Biochemist: The target is a DUF4376 domain-containing protein from Marinobacter: MKRSLQLNPDNRPATWAQIRERRDAHETAPIATAFGTFDCDPRSDARMAGSIELFDSLPTLQEGKLIWKRADNSFIQLTKAELEQVYAEVKTNRAARGAILHVKAEQFRQMSPAPTPAQLADLSFWLEE

The starting nanobody, numbered sequentially along its chain, is: QVQLVESGGGLAQAGGSLRLSCAASGRTSSTDAMAWFRQPPGKEREFVAAGIWKVDSTYYADSVKGRFTISRDNAKNTVYLQMNSLKPEDTAVYYCAATDWVNALLPSDYDYWGQGTQVTVSS

In silico complex, binder last:
């Protein structure tokens, strides 16, 4: 099989715009917790915080538990304490991951050559040592 | 993306009945909770009824409990609102709404909205 002299777009060094775009996309990637993987975008955060604050008042409360949809579209029932633990883990792990992503973006910006878009699409690539 | 299409509104006498329908098309994972809201003349939009279909749960505003029933066609992603014992105060534009958040309560919690259908109840 003969390869073209022109590189596949996924094989060219990424631009700063592409690096920033992928960084921002990874910042809201779901977060694993002891109760499964949860969405962590700002809207999901507000929903979780509000549900904790109003927990005992929610009409969807069933025998001390709320049903919650996880990032893989599965459902889990959580007590208030369990939902608080999920929220704490999500906030902590998102903040830690976000800090890594911002440091890595600047490192990639300064590389010659910069990583390819294909490499940047893989979240684990950003999280490597 | 979800599109919601309401039908079944119209004019009714007090004590009468109407049945509203809301057909959902597109991404069905975005319709885990579906609800009816209404906006009476000169008033803010208010909650009427909701269904959370994967856990077979329904909820009603106090003002309609016992008179209105929300249901779903198991074969289709279509939600109904059966309105019995209608009162002039039920006069409003009725909206169907959908979201992927199973604890949604407020209009701001719902991502997709139908165009609305007018229900008018005369005394």
């Amino acid at each position: 099989m003969k390869r073209s002299l022109q590189l596949n777009p996924d094989n060219r060094p990424a631009t700063w715009a592409q690096i920033r775009e992928r960084r921002d996309a990874h910042e809201t990637a779901p977060i694993a917790t002891a109760f499964g993987t949860f969405d962590c975008d700002p809207r999901s955060d507000a929903r979780m915080a509000g549900s904790i604050e109003l927990f005992d008042s929610l009409p969807t409360l069933q025998e001390g538990k709320l049903i919650w949809k996880r990032a893989d579209n599965s459902f889990i029932q959580l007590t208030k304490a369990e939902l608080e633990q999920v929220y704490a883990e999500v906030k902590t792990n998102r903040a830690a991951r976000g800090a890594i992503l911002h440091v890595k973006a600047e490192q990639f910006r300064q590389m010659s050559p910069a990583p390819t878009p294909a490499q940047l699409a893989d979240l684990s690539f950003w999280l490597e040592e | 993306q979800v599109q919601l299409v309401e039908s079944g509104g119209g004019l009714a006498q007090a004590g009468g009945s109407l049945r509203l329908s809301c057909a959902a098309s597109g991404r069905t994972s975005s319709t885990d909770a579906m609800a009816w809201f209404r906006q009476p003349p000169g008033k803010e939009r208010e909650f009427v009824a909701a269904g959370i279909w994967k856990v077979d749960s329904t909820y009603y505003a106090d003002s309609v409990k016992g008179r209105f029933t929300i249901s779903r066609d198991n074969a289709k992603n279509t939600v109904y609102l059966q309105m019995n014992s209608l009162k002039p105060e039920d006069t409003a534009v009725y909206y169907c709404a959908a979201t992927d958040w199973v604890n949604a309560l407020l209009p701001s919690d719902y991502d997709y909205w139908g165009q609305g259908t007018q229900v008018t109840v005369s005394s």

Structural biologist: Every structure and every effect on binding here is computed rather than measured.

Biochemist: The first round is D109S, in the binder's CDR3. What does the aspartate touch?

Structural biologist: It grazes the target's helical R43 and R47. The mutant ranks lower and cannot be placed reliably on the target. Negative charge near those arginines may help even without close contact.

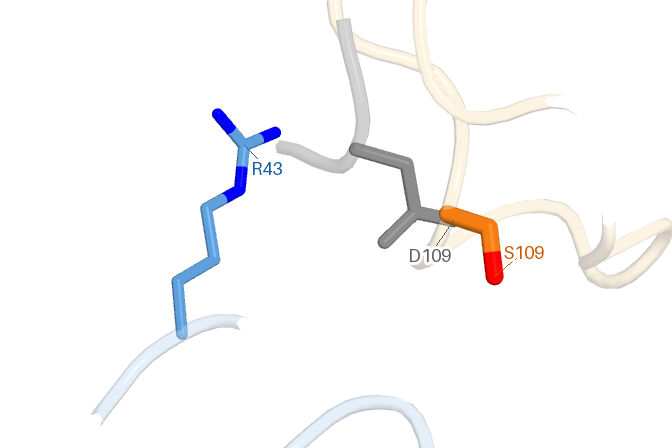
D109S near target R43, with the old side chain in gray, the new one in orange and the target in blue. Throughout, dashed lines are the polar contacts of just the one model drawn; the text goes by what most predictions agree on, which may be fewer bonds.

Biochemist: What about I52V with W53F, in CDR2?

Structural biologist: I52 brushes target T60, and W53 has no lasting partner. The pair is predicted to stabilize the complex greatly and becomes the parent. Neither new residue holds a steady contact, but binder V55 gains packing against target F75, while binder S29 loses a backbone hydrogen bond to target K69. Smaller side chains may let the loop settle differently, though their contributions cannot be separated.

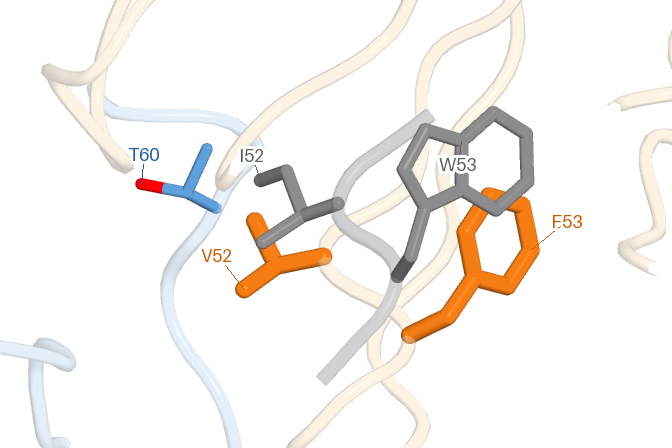
I52V and W53F, with target T60.

Biochemist: And V55Y with N103F?

Structural biologist: V55, in CDR2, rests against the target's strand residues I67 and F75. N103, in CDR3, lies against target L66 and hydrogen-bonds to T60 and the I67 backbone. This design ranks far lower, with no trustworthy binding arrangement. Crowding or lost hydrogen bonds could be responsible, and either mutation might contribute.

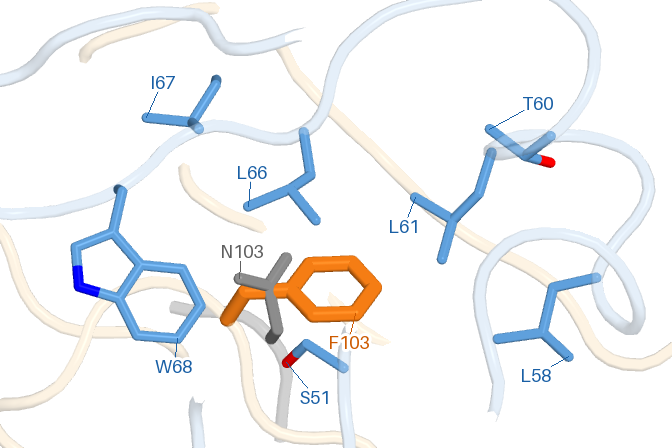
N103F, with target residues including T60, L66 and I67.

Biochemist: How does D111E fare in CDR3?

Structural biologist: D111 forms a salt bridge with target R43. The ranking is essentially unchanged, so the parent stays. Glutamate keeps the bridge, suggesting that charge matters more here than length.

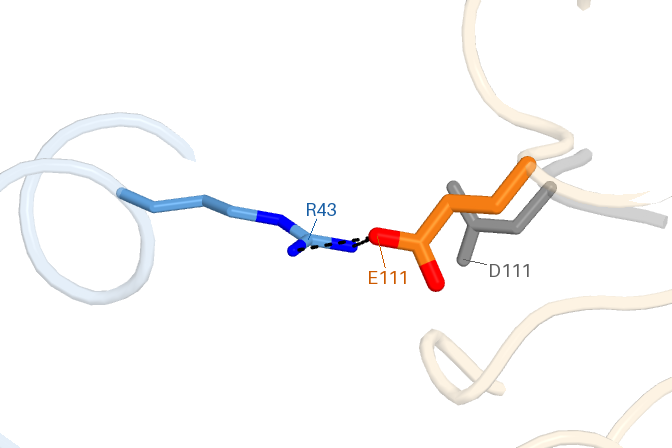
D111E beside target R43.

Biochemist: What happens with N103G?

Structural biologist: It removes the side chain lying among target T60, L66 and I67, and is predicted to destabilize the complex severely. Glycine only skims I67. Elsewhere, binder F47, Y59 and W101 gain contacts with target P59, L61 and W68, respectively, while binder D32 loses its packing against target K69. The new contacts apparently cannot replace asparagine's hydrogen bonds.

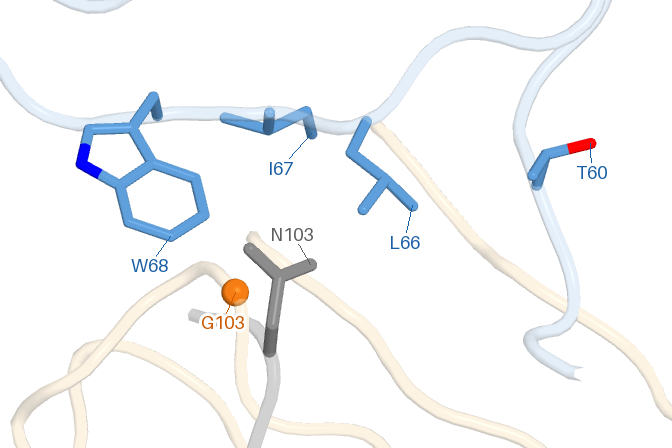
N103G, with target T60, L66, I67 and W68.

Biochemist: Next is D32N, in CDR1.

Structural biologist: D32 lies against target K69 and makes a salt bridge with it. The mutant ranks far below the parent. Asparagine only brushes K69 and F75, and since it is similar in size but neutral, the missing charge is the likely cause.

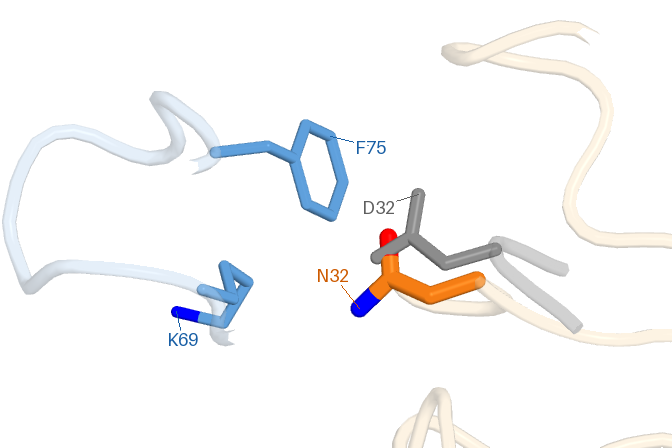
D32N, with target K69 and F75.

Biochemist: And S29F, in the same loop?

Structural biologist: S29 has just a glancing contact with target K69. The mutation is predicted to destabilize the complex. Phenylalanine finds no steady partner, and binder N103 loses its packing against target L66. The contacts do not explain that distant effect.

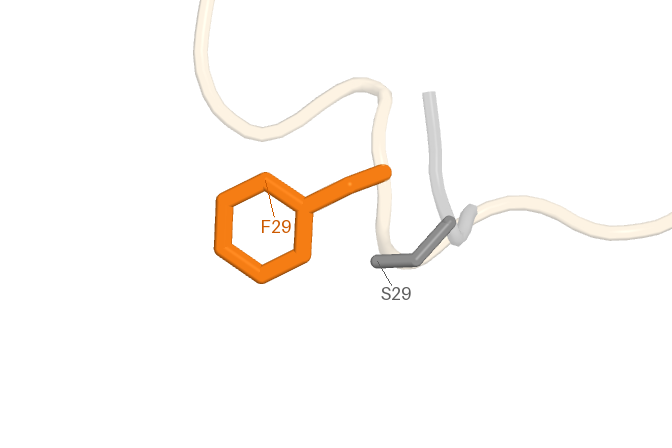
Close-up of S29F, with no target residue near enough to draw.

Biochemist: What about S57D, D100N and N103I together?

Structural biologist: S57, in CDR2, grazes target T60 and I67. D100, in CDR3, forms a salt bridge with target R47, and N103 makes its hydrogen bonds beside target L66. The combination ranks much lower, and its placement is uncertain. Losing both the charge and the amide is a plausible reason, but no single mutation can be blamed.

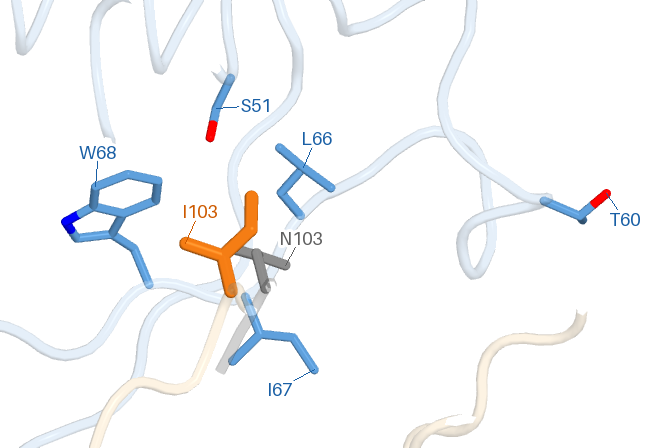
N103I, with target residues including T60, L66 and I67.

Biochemist: How about W101F, in CDR3?

Structural biologist: W101 leans on target R47. This mutation is predicted to stabilize the complex and is carried forward. Phenylalanine keeps R47 and also meets target W68, although binder V102 loses contact with target F75. The smaller ring probably fits better between the arginine and the tryptophan.

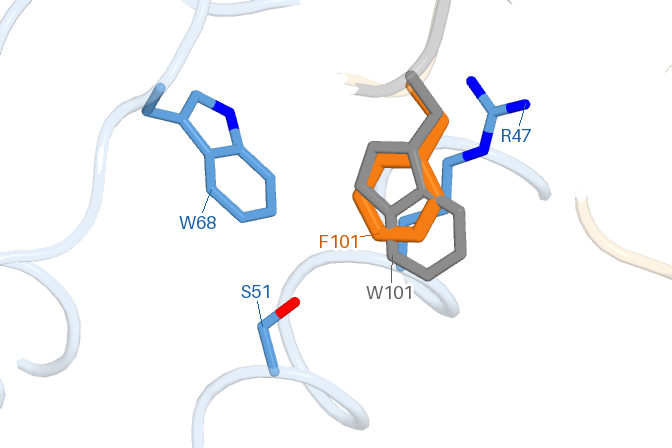
W101F, with target R47, S51 and W68.

Biochemist: And N103W?

Structural biologist: N103 still touches target L66 and hydrogen-bonds to T60 and the I67 backbone. Tryptophan ranks far lower, and the binder has no dependable position. With both glycine and tryptophan faring badly on their own, the site seems to need asparagine's particular size and hydrogen bonding.

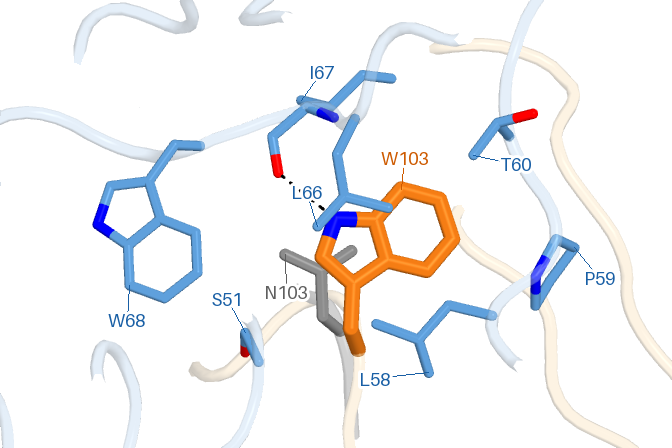
N103W, with target residues including T60, L66 and I67.

Biochemist: Now D32N, S57P and Y59I.

Structural biologist: D32 pairs with target K69, S57 skims target Q62 and I67, and Y59, in CDR2, covers the target's loop residues P59 and T60. The set is predicted to destabilize the complex strongly. N32 only grazes K69, the proline brushes P59 and T60, and the isoleucine keeps just P59. Binder T99 gains a hydrogen bond to target R47, and binder V102 regains target F75. D32N was very costly alone, so it may account for much of the drop.

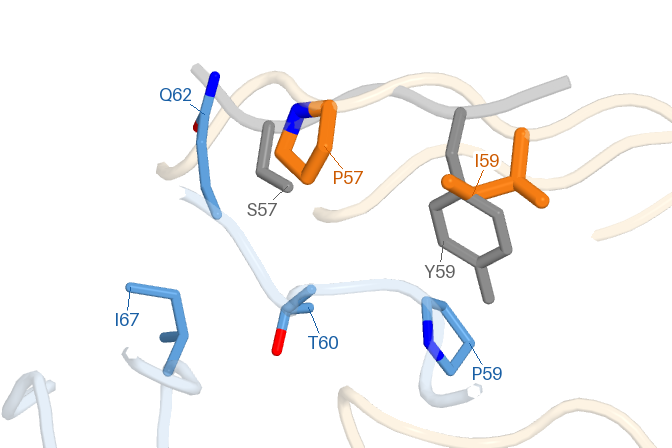
S57P and Y59I, with target P59, T60, Q62 and I67.

Biochemist: What do S29D, A33T and S57R do?

Structural biologist: S29 and A33, in CDR1, have no steady target partners, and S57 only brushes target Q62 and I67. The trio ranks higher and becomes the parent. D29 and T33 make no lasting contact either, whereas R57 hydrogen-bonds to Q62 and lies along Q62 and I67. Arginine's reach is an appealing explanation, but it is not tested alone.

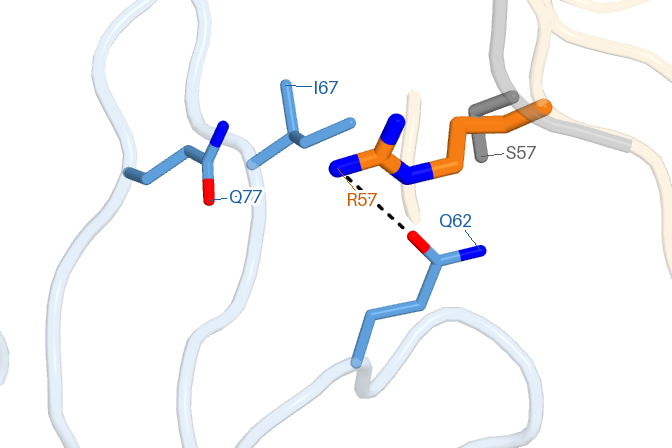
S57R, with target Q62, I67 and Q77.

Biochemist: And V102M, in CDR3?

Structural biologist: V102 sits against target I67. Predicted stability hardly moves, so valine stays. Methionine contacts target K69 and F75 instead. Binder N103 gains contact with target P59 and a hydrogen bond to the T60 backbone, while binder D32 loses its packing against K69. The gains and losses seem to cancel.

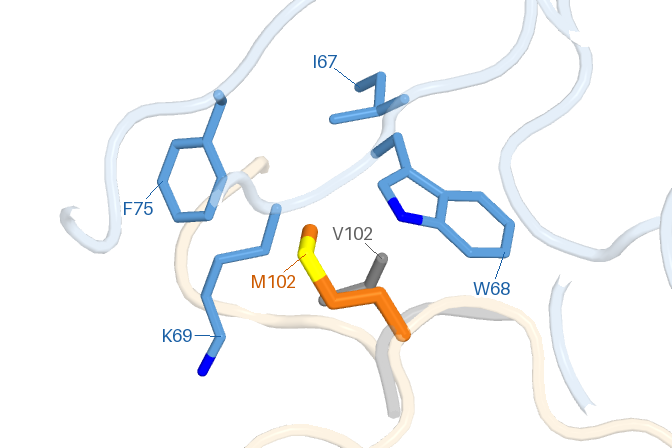
V102M, with target I67, W68, K69 and F75.

Biochemist: What about S108E, also in CDR3?

Structural biologist: S108 grazes target R43. The mutant ranks level with the parent and is not kept. Glutamate also just grazes R43, probably too loosely for its charge to count.

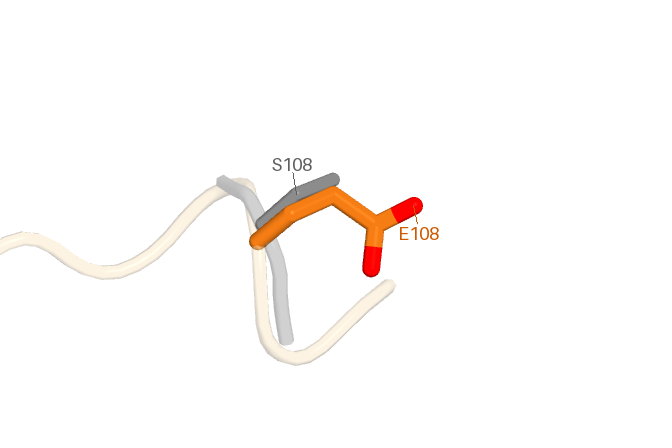
Close-up of S108E, with no target residue near enough to draw.

Biochemist: Next come R57F, Y59H and F101D.

Structural biologist: R57 engages target Q62 and I67, Y59 covers target P59 and T60, and F101 touches target R47 and W68. Together the mutations rank lower. F57 lies against T60 and Q62 without the hydrogen bond, H59 keeps only P59, and D101 stays against R47, adding a salt bridge but losing W68. The bridge apparently cannot offset the losses, though the individual effects are unknown.

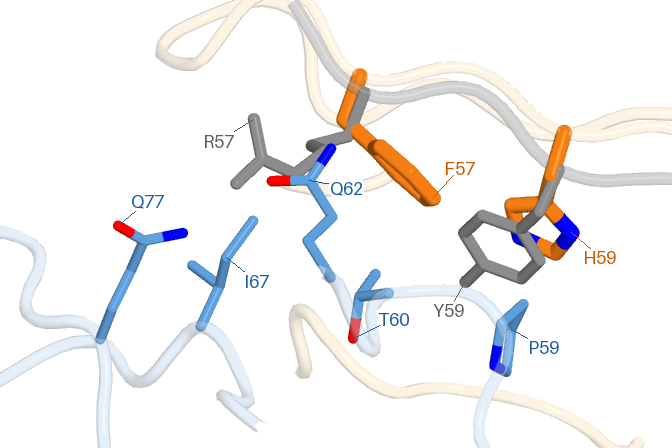
R57F and Y59H, with target P59, T60, Q62, I67 and Q77.

Biochemist: And T31I, S108E and Y110F?

Structural biologist: T31 in CDR1 and Y110 in CDR3 have no steady target contact, and S108 brushes target R43. Predicted stability is about the same, and the parent stays. None of the new residues engages the target steadily, which probably explains the lack of effect.

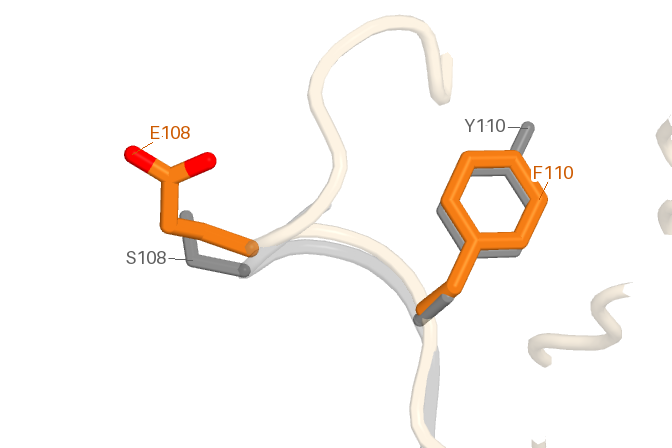
Close-up of S108E and Y110F, with no target residue near enough to draw.

Biochemist: Which design comes out best overall?

Structural biologist: The one carrying S29D, A33T, I52V, W53F, S57R and W101F. It ranks far above the start, and its predicted interface is moderately confident: QVQLVESGGGLAQAGGSLRLSCAASGRTDSTDTMAWFRQPPGKEREFVAAGVFKVDRTYYADSVKGRFTISRDNAKNTVYLQMNSLKPEDTAVYYCAATDFVNALLPSDYDYWGQGTQVTVSS

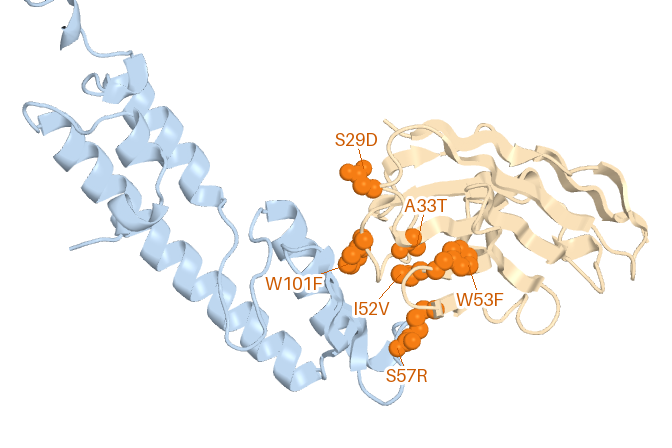
The whole final complex, with the target in pale blue, the binder in pale orange and side chains that differ from the start as orange spheres.

Biochemist: So what does this target want from a binder?

Structural biologist: The predictions favor acidic partners for its basic residues: binder D32 for target K69, D100 for R47, and aspartate or glutamate at 111 for R43, with D109 nearby. They also favor asparagine at binder 103, hydrogen-bonding to target T60 and the I67 backbone, and phenylalanine at 101, against target R47 and W68.

Around these, binder K54, V55 and V102 cover the target's hydrophobic I67 and F75 patch, Y59 and L105 cover target P59, and R57 reaches target Q62. Keeping V52 and F53 together is favored, although neither steadily touches the target. The predictions argue against neutralizing binder D32 or D109, putting phenylalanine at 29, or replacing N103 with glycine or a bulky hydrophobic residue.